Biochemist: What surface does the binder cover on this serine/threonine protein kinase from Cystobacterineae? Here are the sequences.

Target: MLPMNATRLPSLVLISCLGFGCTASGVSIRPDGGPGPQPCSEKALEAMKILQLRPGDSSSAEIDANQSHQQGITVNDGPVESYLTEDLGPLSPVTRLYGQIWTGGPNVVIRYYEARPPDGETIPICAVARLGRGGLLKKPGPRPGSAVLEFSRTGIYIVDSFR

Starting binder, a 91-residue minibinder: GSSPSERAAARVREELKRALTRFYFLYMRLKERKERRGDTSNAAEIAADKAAFLQVRSEFYAVSPGDLEANAELLRRVRALIRRVRGYLAQ

Folding the sequences together gives this model.
């Protein structure tokens, strides 16, 4: 019943997407501005099982590959490229981590979906940035959708879902 | 500061990590190809090779990164498994 005709369907879809937050990310936003729960992809769970990257396995990373070795970095909502500074199982230092940043909640949230070891092949993963008591504490950034972090480095933790 | 023996162990450990990820990519390529083709050949052998790989992964966590001899043995085992997967892919 929903698709009546081409002309009406495009209009209804546009209105509905605006009302339901149909963003490119597909991740809901909590009332506090942080990202909502998100499952790990089936490919990521399979890869992590084969490589034995287990929930709770941890390492360290520079958050922004272009701002390494800095105190006080500015981060923005959207894609992020980080790199490991220690081993994470078979993933050596300078493995690139690709993910997404959300700055709108009480803390900065970073979720990583892919890793690329120095030999250049991409592995699907699920990992989060965490420092201190479980979050990346922030100061207001210079513009909406940005935040300032005191440290350029973070803990990296393998997870089996994003909470 | 590190000794020559520590540097040799570090090099072997890095090679082992690269081999572990290389096996993963080859195994996944093999698995996807066999699924796409409906090909069940070598299924028992491939399952045994995956199990052997998972055993190396388990030992990798237990072995000290500085233990040159143990890491070299793990590397030899993974390289043998890589050759087996390449053999299946060549069929």
């Amino acid at each position: 019943m929903l698709p009546m005709n081409a002309t009406r369907l495009p209009s209804l879809v546009l209105i509905s997407c605006l009302g339901f937050g149909c963003t490119a990310s597909g991740v809901s936003i909590r009332p506090d501005g942080g990202p909502g729960p998100q499952p790990c992809s089936e490919k990521a769970l399979e890869a992590m099982k084969i490589l034995q990257l287990r929930p709770g396995d941890s390492s360290s990373a520079e958050i922004d590959a272009n701002q390494s070795h800095q105190q006080g970095i500015t981060v923005n909502d959207g894609p992020v490229e980080s790199y490991l500074t220690e081993d994470l199982g078979p993933l050596s230092p300078v493995t690139r981590l690709y993910g997404q940043i959300w700055t709108g909640g009480p803390n900065v949230v970073i979720r990583y979906y892919e890793a690329r070891p120095p030999d250049g092949e991409t592995i699907p993963i699920c990992a989060v940035a965490r420092l201190g008591r479980g979050g990346l504490l922030k100061k207001p950034g210079p513009r909406p959708g940005s935040a300032v972090l005191e440290f350029s480095r973070t803990g990296i933790y393998i997870v089996d879902s994003f909470r | 500061g590190s000794s020559p023996s520590e540097r040799a162990a570090a090099r072997v450990r890095e090679e082992l990590k690269r081999a572990l990820t290389r096996f993963y990519f080859l195994y996944m390529r093999l698995k996807e190809r066999k699924e796409r083709r409906g090909d069940t050949s070598n299924a028992a052998e491939i399952a045994a090779d995956k199990a052997a790989f998972l055993q190396v992964r388990s030992e990798f966590y237990a072995v000290s990164p500085g233990d040159l001899e143990a890491n070299a043995e793990l590397l030899r085992r993974v390289r043998a498994l890589i050759r087996r997967v390449r053999g299946y892919l060549a069929q």

Structural biologist: Its first two helices lie across a target helix bearing Lys43, Glu46, Ile50 and Leu51, and across loops around Gln52, Pro90 and Ile123. The structures and binding effects are plausible, but all are computed and none is measured. Each round tests a substitution on the current lead, which is replaced only by a variant predicted to bind better.

Biochemist: Binder Lys17, in helix 1, forms a salt bridge with target Asp87, hydrogen-bonds to Ser92 and rests against Pro90. Can K17H out-bind the starting design?

Structural biologist: No, it is predicted to fall far short, with no reliable placement on the target. Histidine is shorter and mostly uncharged, so it probably cannot replace the salt bridge.

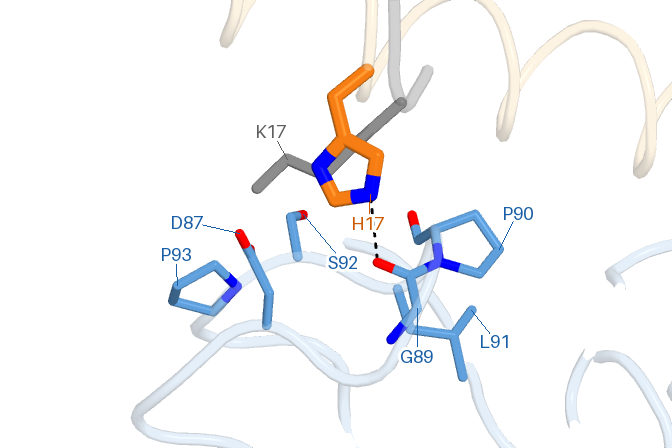
K17H near target Asp87, Pro90 and Ser92, with the old side chain gray, the new one orange and target residues blue. Here and below, any dashes link polar atoms that lie close in one sampled model; the text goes by what most predictions agree on, which may be fewer bonds.

Biochemist: Binder Phe53, in helix 2, lies against target Ile50. True or false: F53Y would cost some binding.

Structural biologist: True, predicted binding drops, and the binding arrangement becomes uncertain. The added hydroxyl may be unwelcome beside a nonpolar side chain.

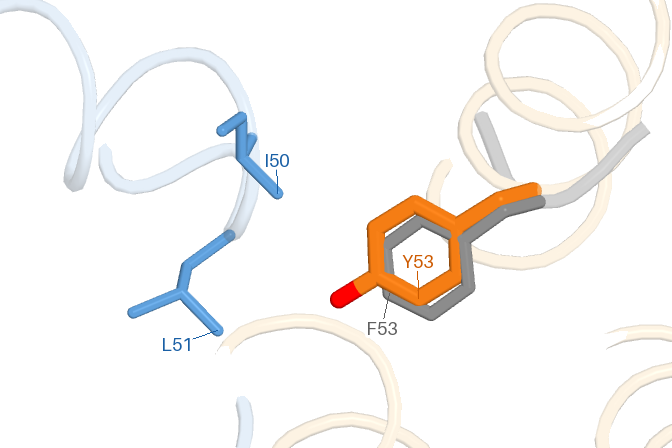
F53Y beside target Ile50 and Leu51.

Biochemist: Binder Phe60, also in helix 2, covers target Gly89. Does F60L enhance binding?

Structural biologist: No, it reduces predicted binding and leaves the fit in doubt. Glycine exposes the loop's backbone, which a flat ring may cover better than a branched leucine.

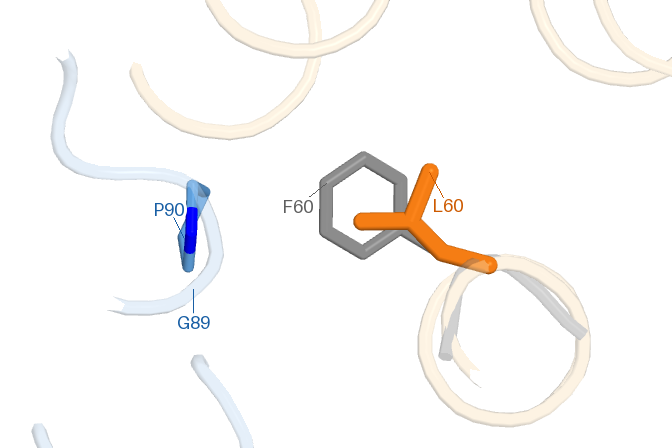
F60L beside target Gly89 and Pro90.

Biochemist: Binder Phe25, in helix 1, touches target Glu121, Thr122 and Ile123. Can F25Y outdo the current lead?

Structural biologist: Yes, by a wide predicted margin, and it becomes the current lead. Tyr25 contacts Gly120, Glu121 and Ile123 and hydrogen-bonds to the Glu121 backbone. Binder Arg57 also gains a hydrogen bond to the target's Gln52 backbone, so the benefit may come partly from how the whole binder settles.

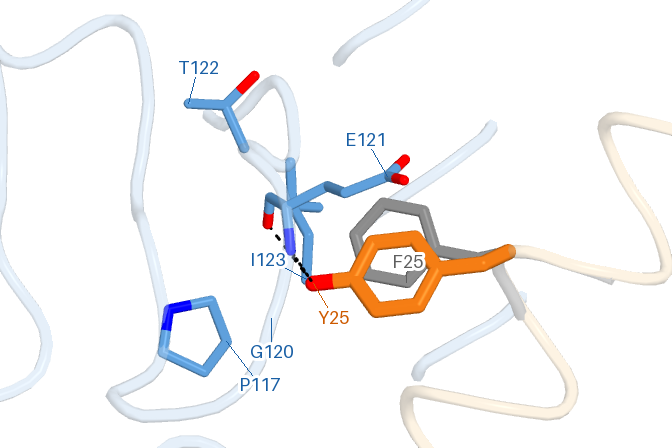
F25Y against the target loop from Gly120 to Ile123.

Biochemist: Back to binder Phe53, on target Ile50. True or false: F53L would weaken binding.

Structural biologist: True, the prediction is weaker. Leu53 still reaches Ile50, but binder Leu54 loses that contact, and Thr21 shifts from target Pro90 to Leu51. With tyrosine also faring worse, phenylalanine seems to offer a suitable mix of bulk and nonpolar surface.

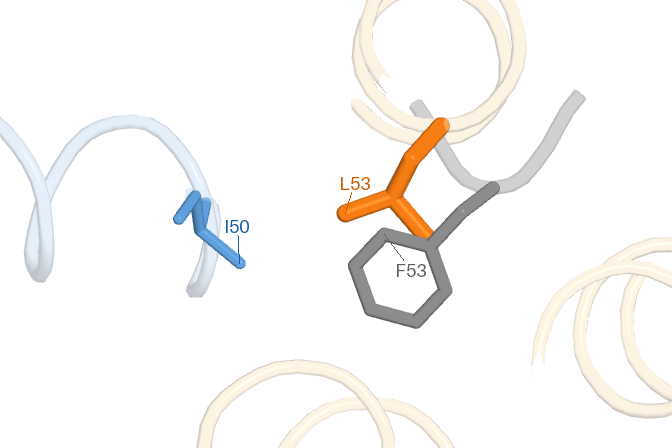
F53L beside target Ile50.

Biochemist: Binder Lys17 still holds target Asp87, Pro90 and Ser92. Does K17R, which keeps the charge, improve binding?

Structural biologist: No, predicted binding falls sharply, and no dependable complex emerges. Charge alone seems insufficient. Lysine's slender chain and compact tip may fit here in a way that neither arginine nor histidine can.

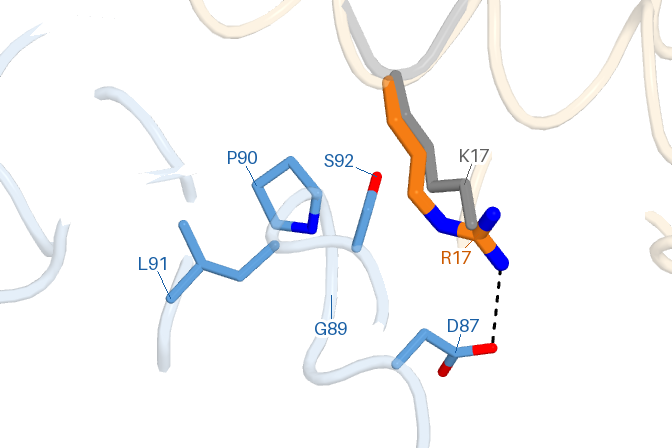
K17R near target Asp87, Pro90 and Ser92.

Biochemist: Binder Tyr25 touches target Gly120, Glu121 and Ile123, with that backbone hydrogen bond to Glu121. Can Y25M out-bind the current lead?

Structural biologist: Yes, the predicted gain is large, and Met25 is carried forward. It contacts only Glu121, so neither the ring nor its hydrogen bond is essential. Binder Thr21 now reaches target Pro117, and Arg57 moves its backbone hydrogen bonds from target Leu51 and Gln52 to Lys49 and Ile50. A flexible side chain may let the helices seat better, though its own contacts don't explain the gain.

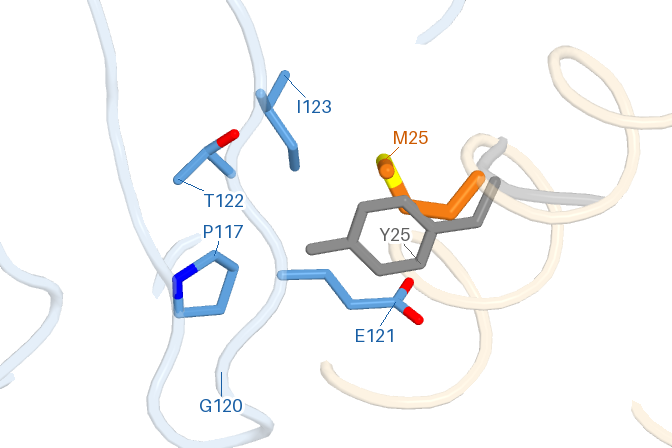
Y25M near target Pro117, Glu121 and Ile123.

Biochemist: Binder Thr21, in helix 1, nestles among target Pro90, Pro117 and Ile123. True or false: T21V would sacrifice some binding.

Structural biologist: True, and the predicted loss is large. Val21 keeps only Pro90, and binder Arg57 gives up its hydrogen bonds to target Lys49, Ile50 and Gln52 while gaining one to Leu51. Valine is about threonine's size, which suggests that the hydroxyl matters, although no hydrogen bond from it to the target appears.

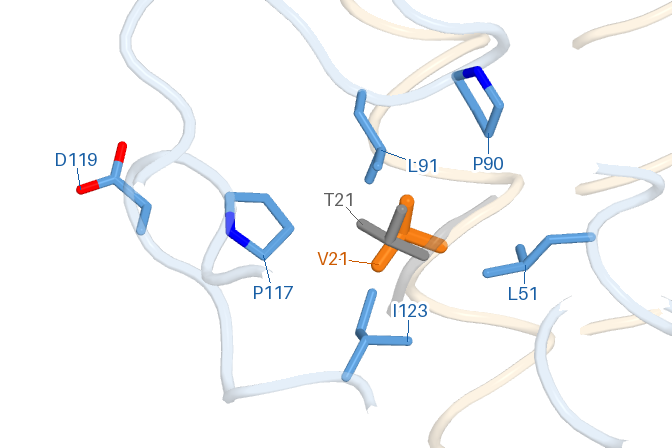
T21V among target Pro90, Pro117 and Ile123.

Biochemist: Next door, binder Leu20 leans on target Pro90. Does L20I strengthen binding?

Structural biologist: No, it lowers predicted binding. Ile20 still touches Pro90, but binder Arg57 trades its hydrogen bond to target Gln52 for one to the Leu51 backbone. Branching nearer the helix backbone may nudge the packing.

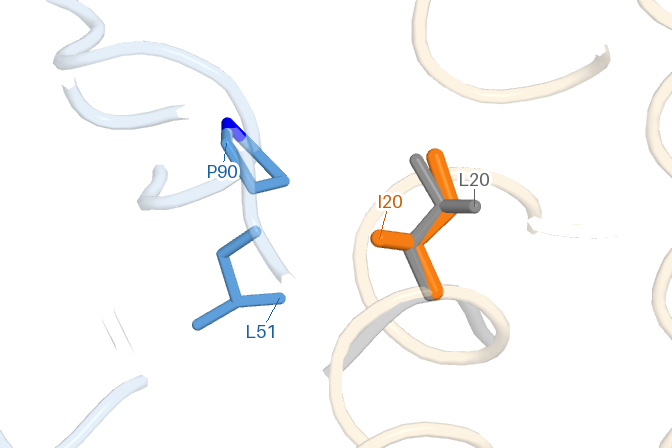
L20I near target Leu51 and Pro90.

Biochemist: Binder Arg18, in helix 1, only grazes target Asp119. Can R18Q beat the current lead?

Structural biologist: No, it falls well short in the prediction. Gln18 makes no lasting contact with the target. Lost attraction to the acidic loop could contribute, but so faint a contact hardly explains so large a drop.

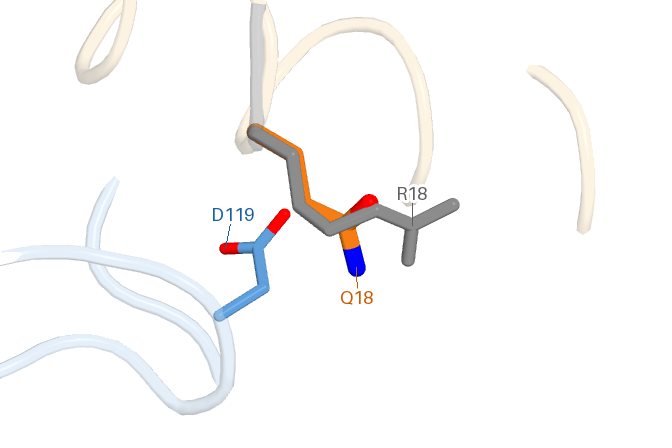
R18Q near target Asp119.

Biochemist: Binder Thr21 again, on target Pro90, Pro117 and Ile123. True or false: T21I would cost binding.

Structural biologist: True, predicted binding declines, though less than with valine. Ile21 keeps Pro90 and Ile123 but misses Pro117, and the salt bridge from binder Glu32 to target Lys43 disappears. Both replacements lack the hydroxyl and lose Pro117; isoleucine's extra reach may partly compensate.

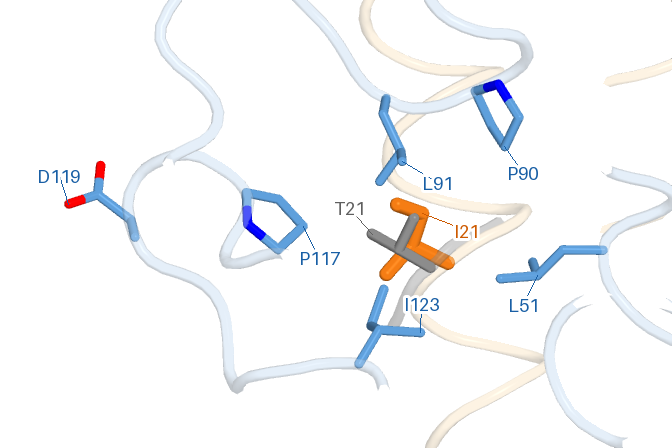
T21I among target Pro90, Pro117 and Ile123.

Biochemist: Binder Glu14, in helix 1, hydrogen-bonds to target Ser92 but sits near the like charge of Asp87. Does E14Q enhance binding?

Structural biologist: No, it greatly reduces predicted binding, and the binder finds no convincing position. Any relief from repulsion seems outweighed. The carboxylate may be a better partner for Ser92, or may steady binder Lys17 one turn away.

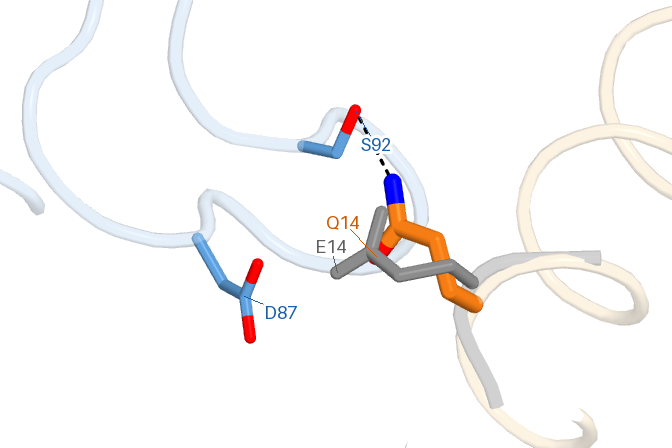
E14Q near target Asp87 and Ser92.

Biochemist: Binder Arg29, further along helix 1, forms a salt bridge with target Glu121. Can R29H out-bind the current lead?

Structural biologist: No, it is predicted to trail far behind, without a trustworthy docking arrangement. Histidine probably lacks the reach and steady positive charge to pair with Glu121.

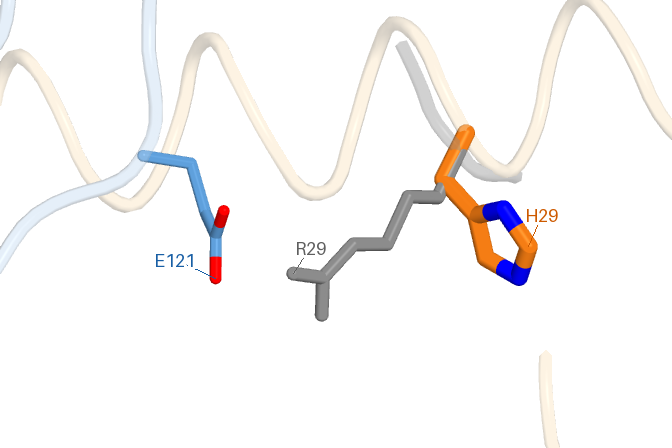
R29H near target Glu121.

Biochemist: Binder Glu32, late in helix 1, pairs with target Lys43. True or false: E32F would lose some binding.

Structural biologist: True, much predicted binding is lost, and the complex is poorly defined. A nonpolar ring probably suits this charged edge badly.

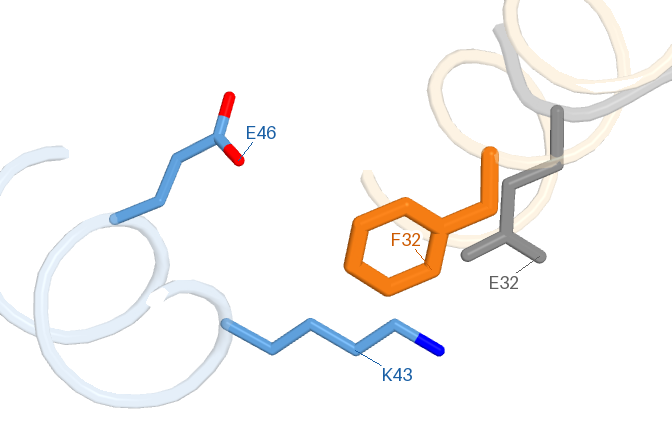
E32F near target Lys43 and Glu46.

Biochemist: Does E32L, a smaller replacement for that same partner of target Lys43, improve binding?

Structural biologist: No, predicted binding again drops steeply, with no secure placement. That points toward lost polarity more than the bulk of a ring.

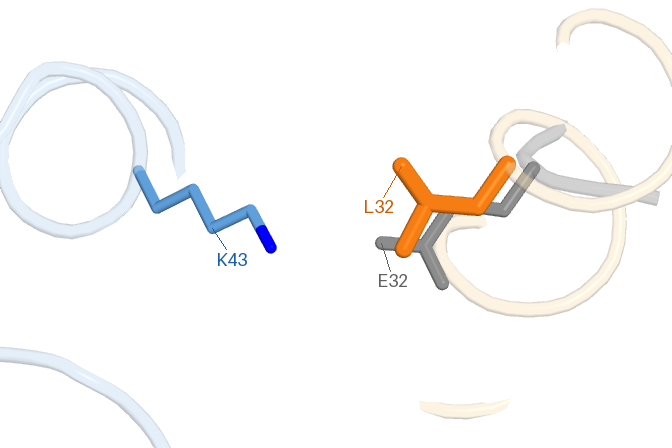
E32L near target Lys43.

Biochemist: Binder Lys50, in helix 2, has no consistent contact with the target. Can K50F outperform the current lead?

Structural biologist: Yes, it is predicted to bind better and becomes the current lead. Binder Phe50 settles onto target Ile50, while binder Phe53 loses its contact there. The new ring may cover that nonpolar side chain more effectively.

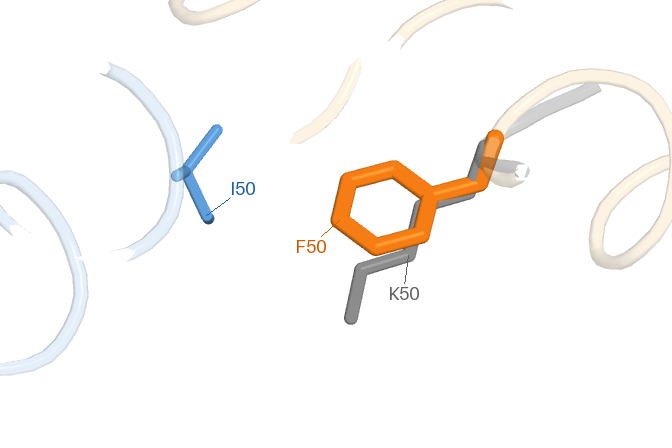
Binder substitution K50F beside target Ile50.

Biochemist: In this lead, binder Glu32 just brushes target Lys43. True or false: E32Q would cost some binding.

Structural biologist: False; predicted binding is about the same, so the current lead keeps Glu32. Gln32 brushes Lys43 too. Polarity may matter more than charge here, although phenylalanine and leucine were compared in an earlier lead that had the salt bridge.

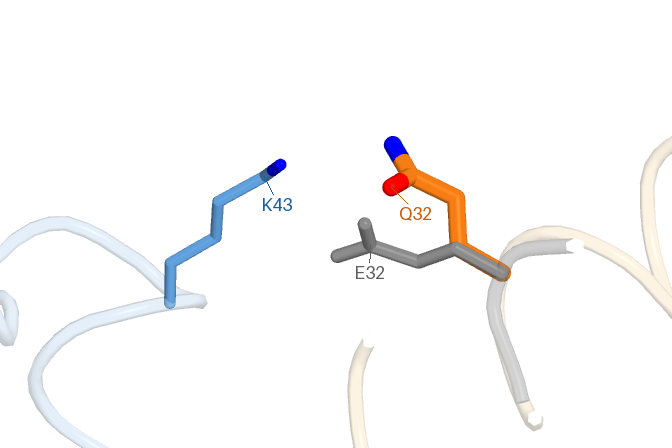
E32Q near target Lys43.

Biochemist: Which design is best overall?

Structural biologist: The one carrying F25M, reached by way of tyrosine, and K50F. It is predicted to bind far better than the starting design, with a confidently modelled interface.

Final binder: GSSPSERAAARVREELKRALTRFYMLYMRLKERKERRGDTSNAAEIAADFAAFLQVRSEFYAVSPGDLEANAELLRRVRALIRRVRGYLAQ

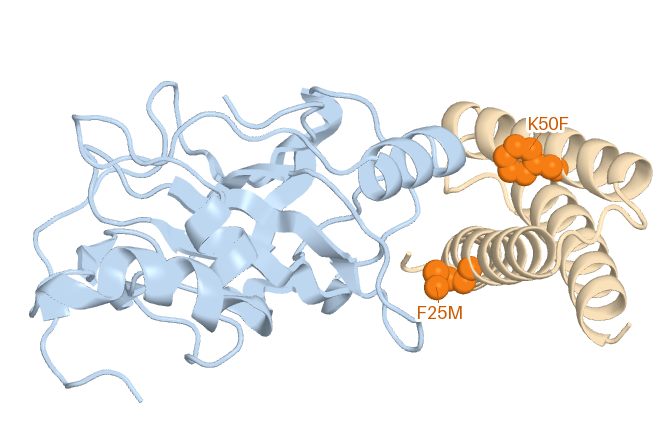
The final complex, with the target pale blue, the binder pale orange and side chains that differ from the start as orange spheres.

Biochemist: So what does this target want from a binder?

Structural biologist: The predictions favor nonpolar cover for its Ile50, Pro90 and Ile123, bordered by specific polar partners. On the binder, that means Phe50 over target Ile50, Leu20 on Pro90, Phe60 on Gly89 and Pro90, and small, polar Thr21 between the loops. Flexible methionine is preferred to either ring tried at position 25. Binder Tyr24 spans the target's helix and Ile123, while Arg57 and Tyr61 hydrogen-bond to the backbone from Lys49 to Gln52, though those three are never varied.

Around the rim, the predictions favor binder Glu14 and Lys17 facing target Ser92 and Asp87, Arg18 near Asp119, Arg29 against Glu121, and a polar residue at position 32. They argue against nonpolar side chains at binder positions 21 and 32, leucine in place of Phe53 or Phe60, and assuming that a similar residue will do: K17R, E14Q, L20I and F53Y all lower predicted binding.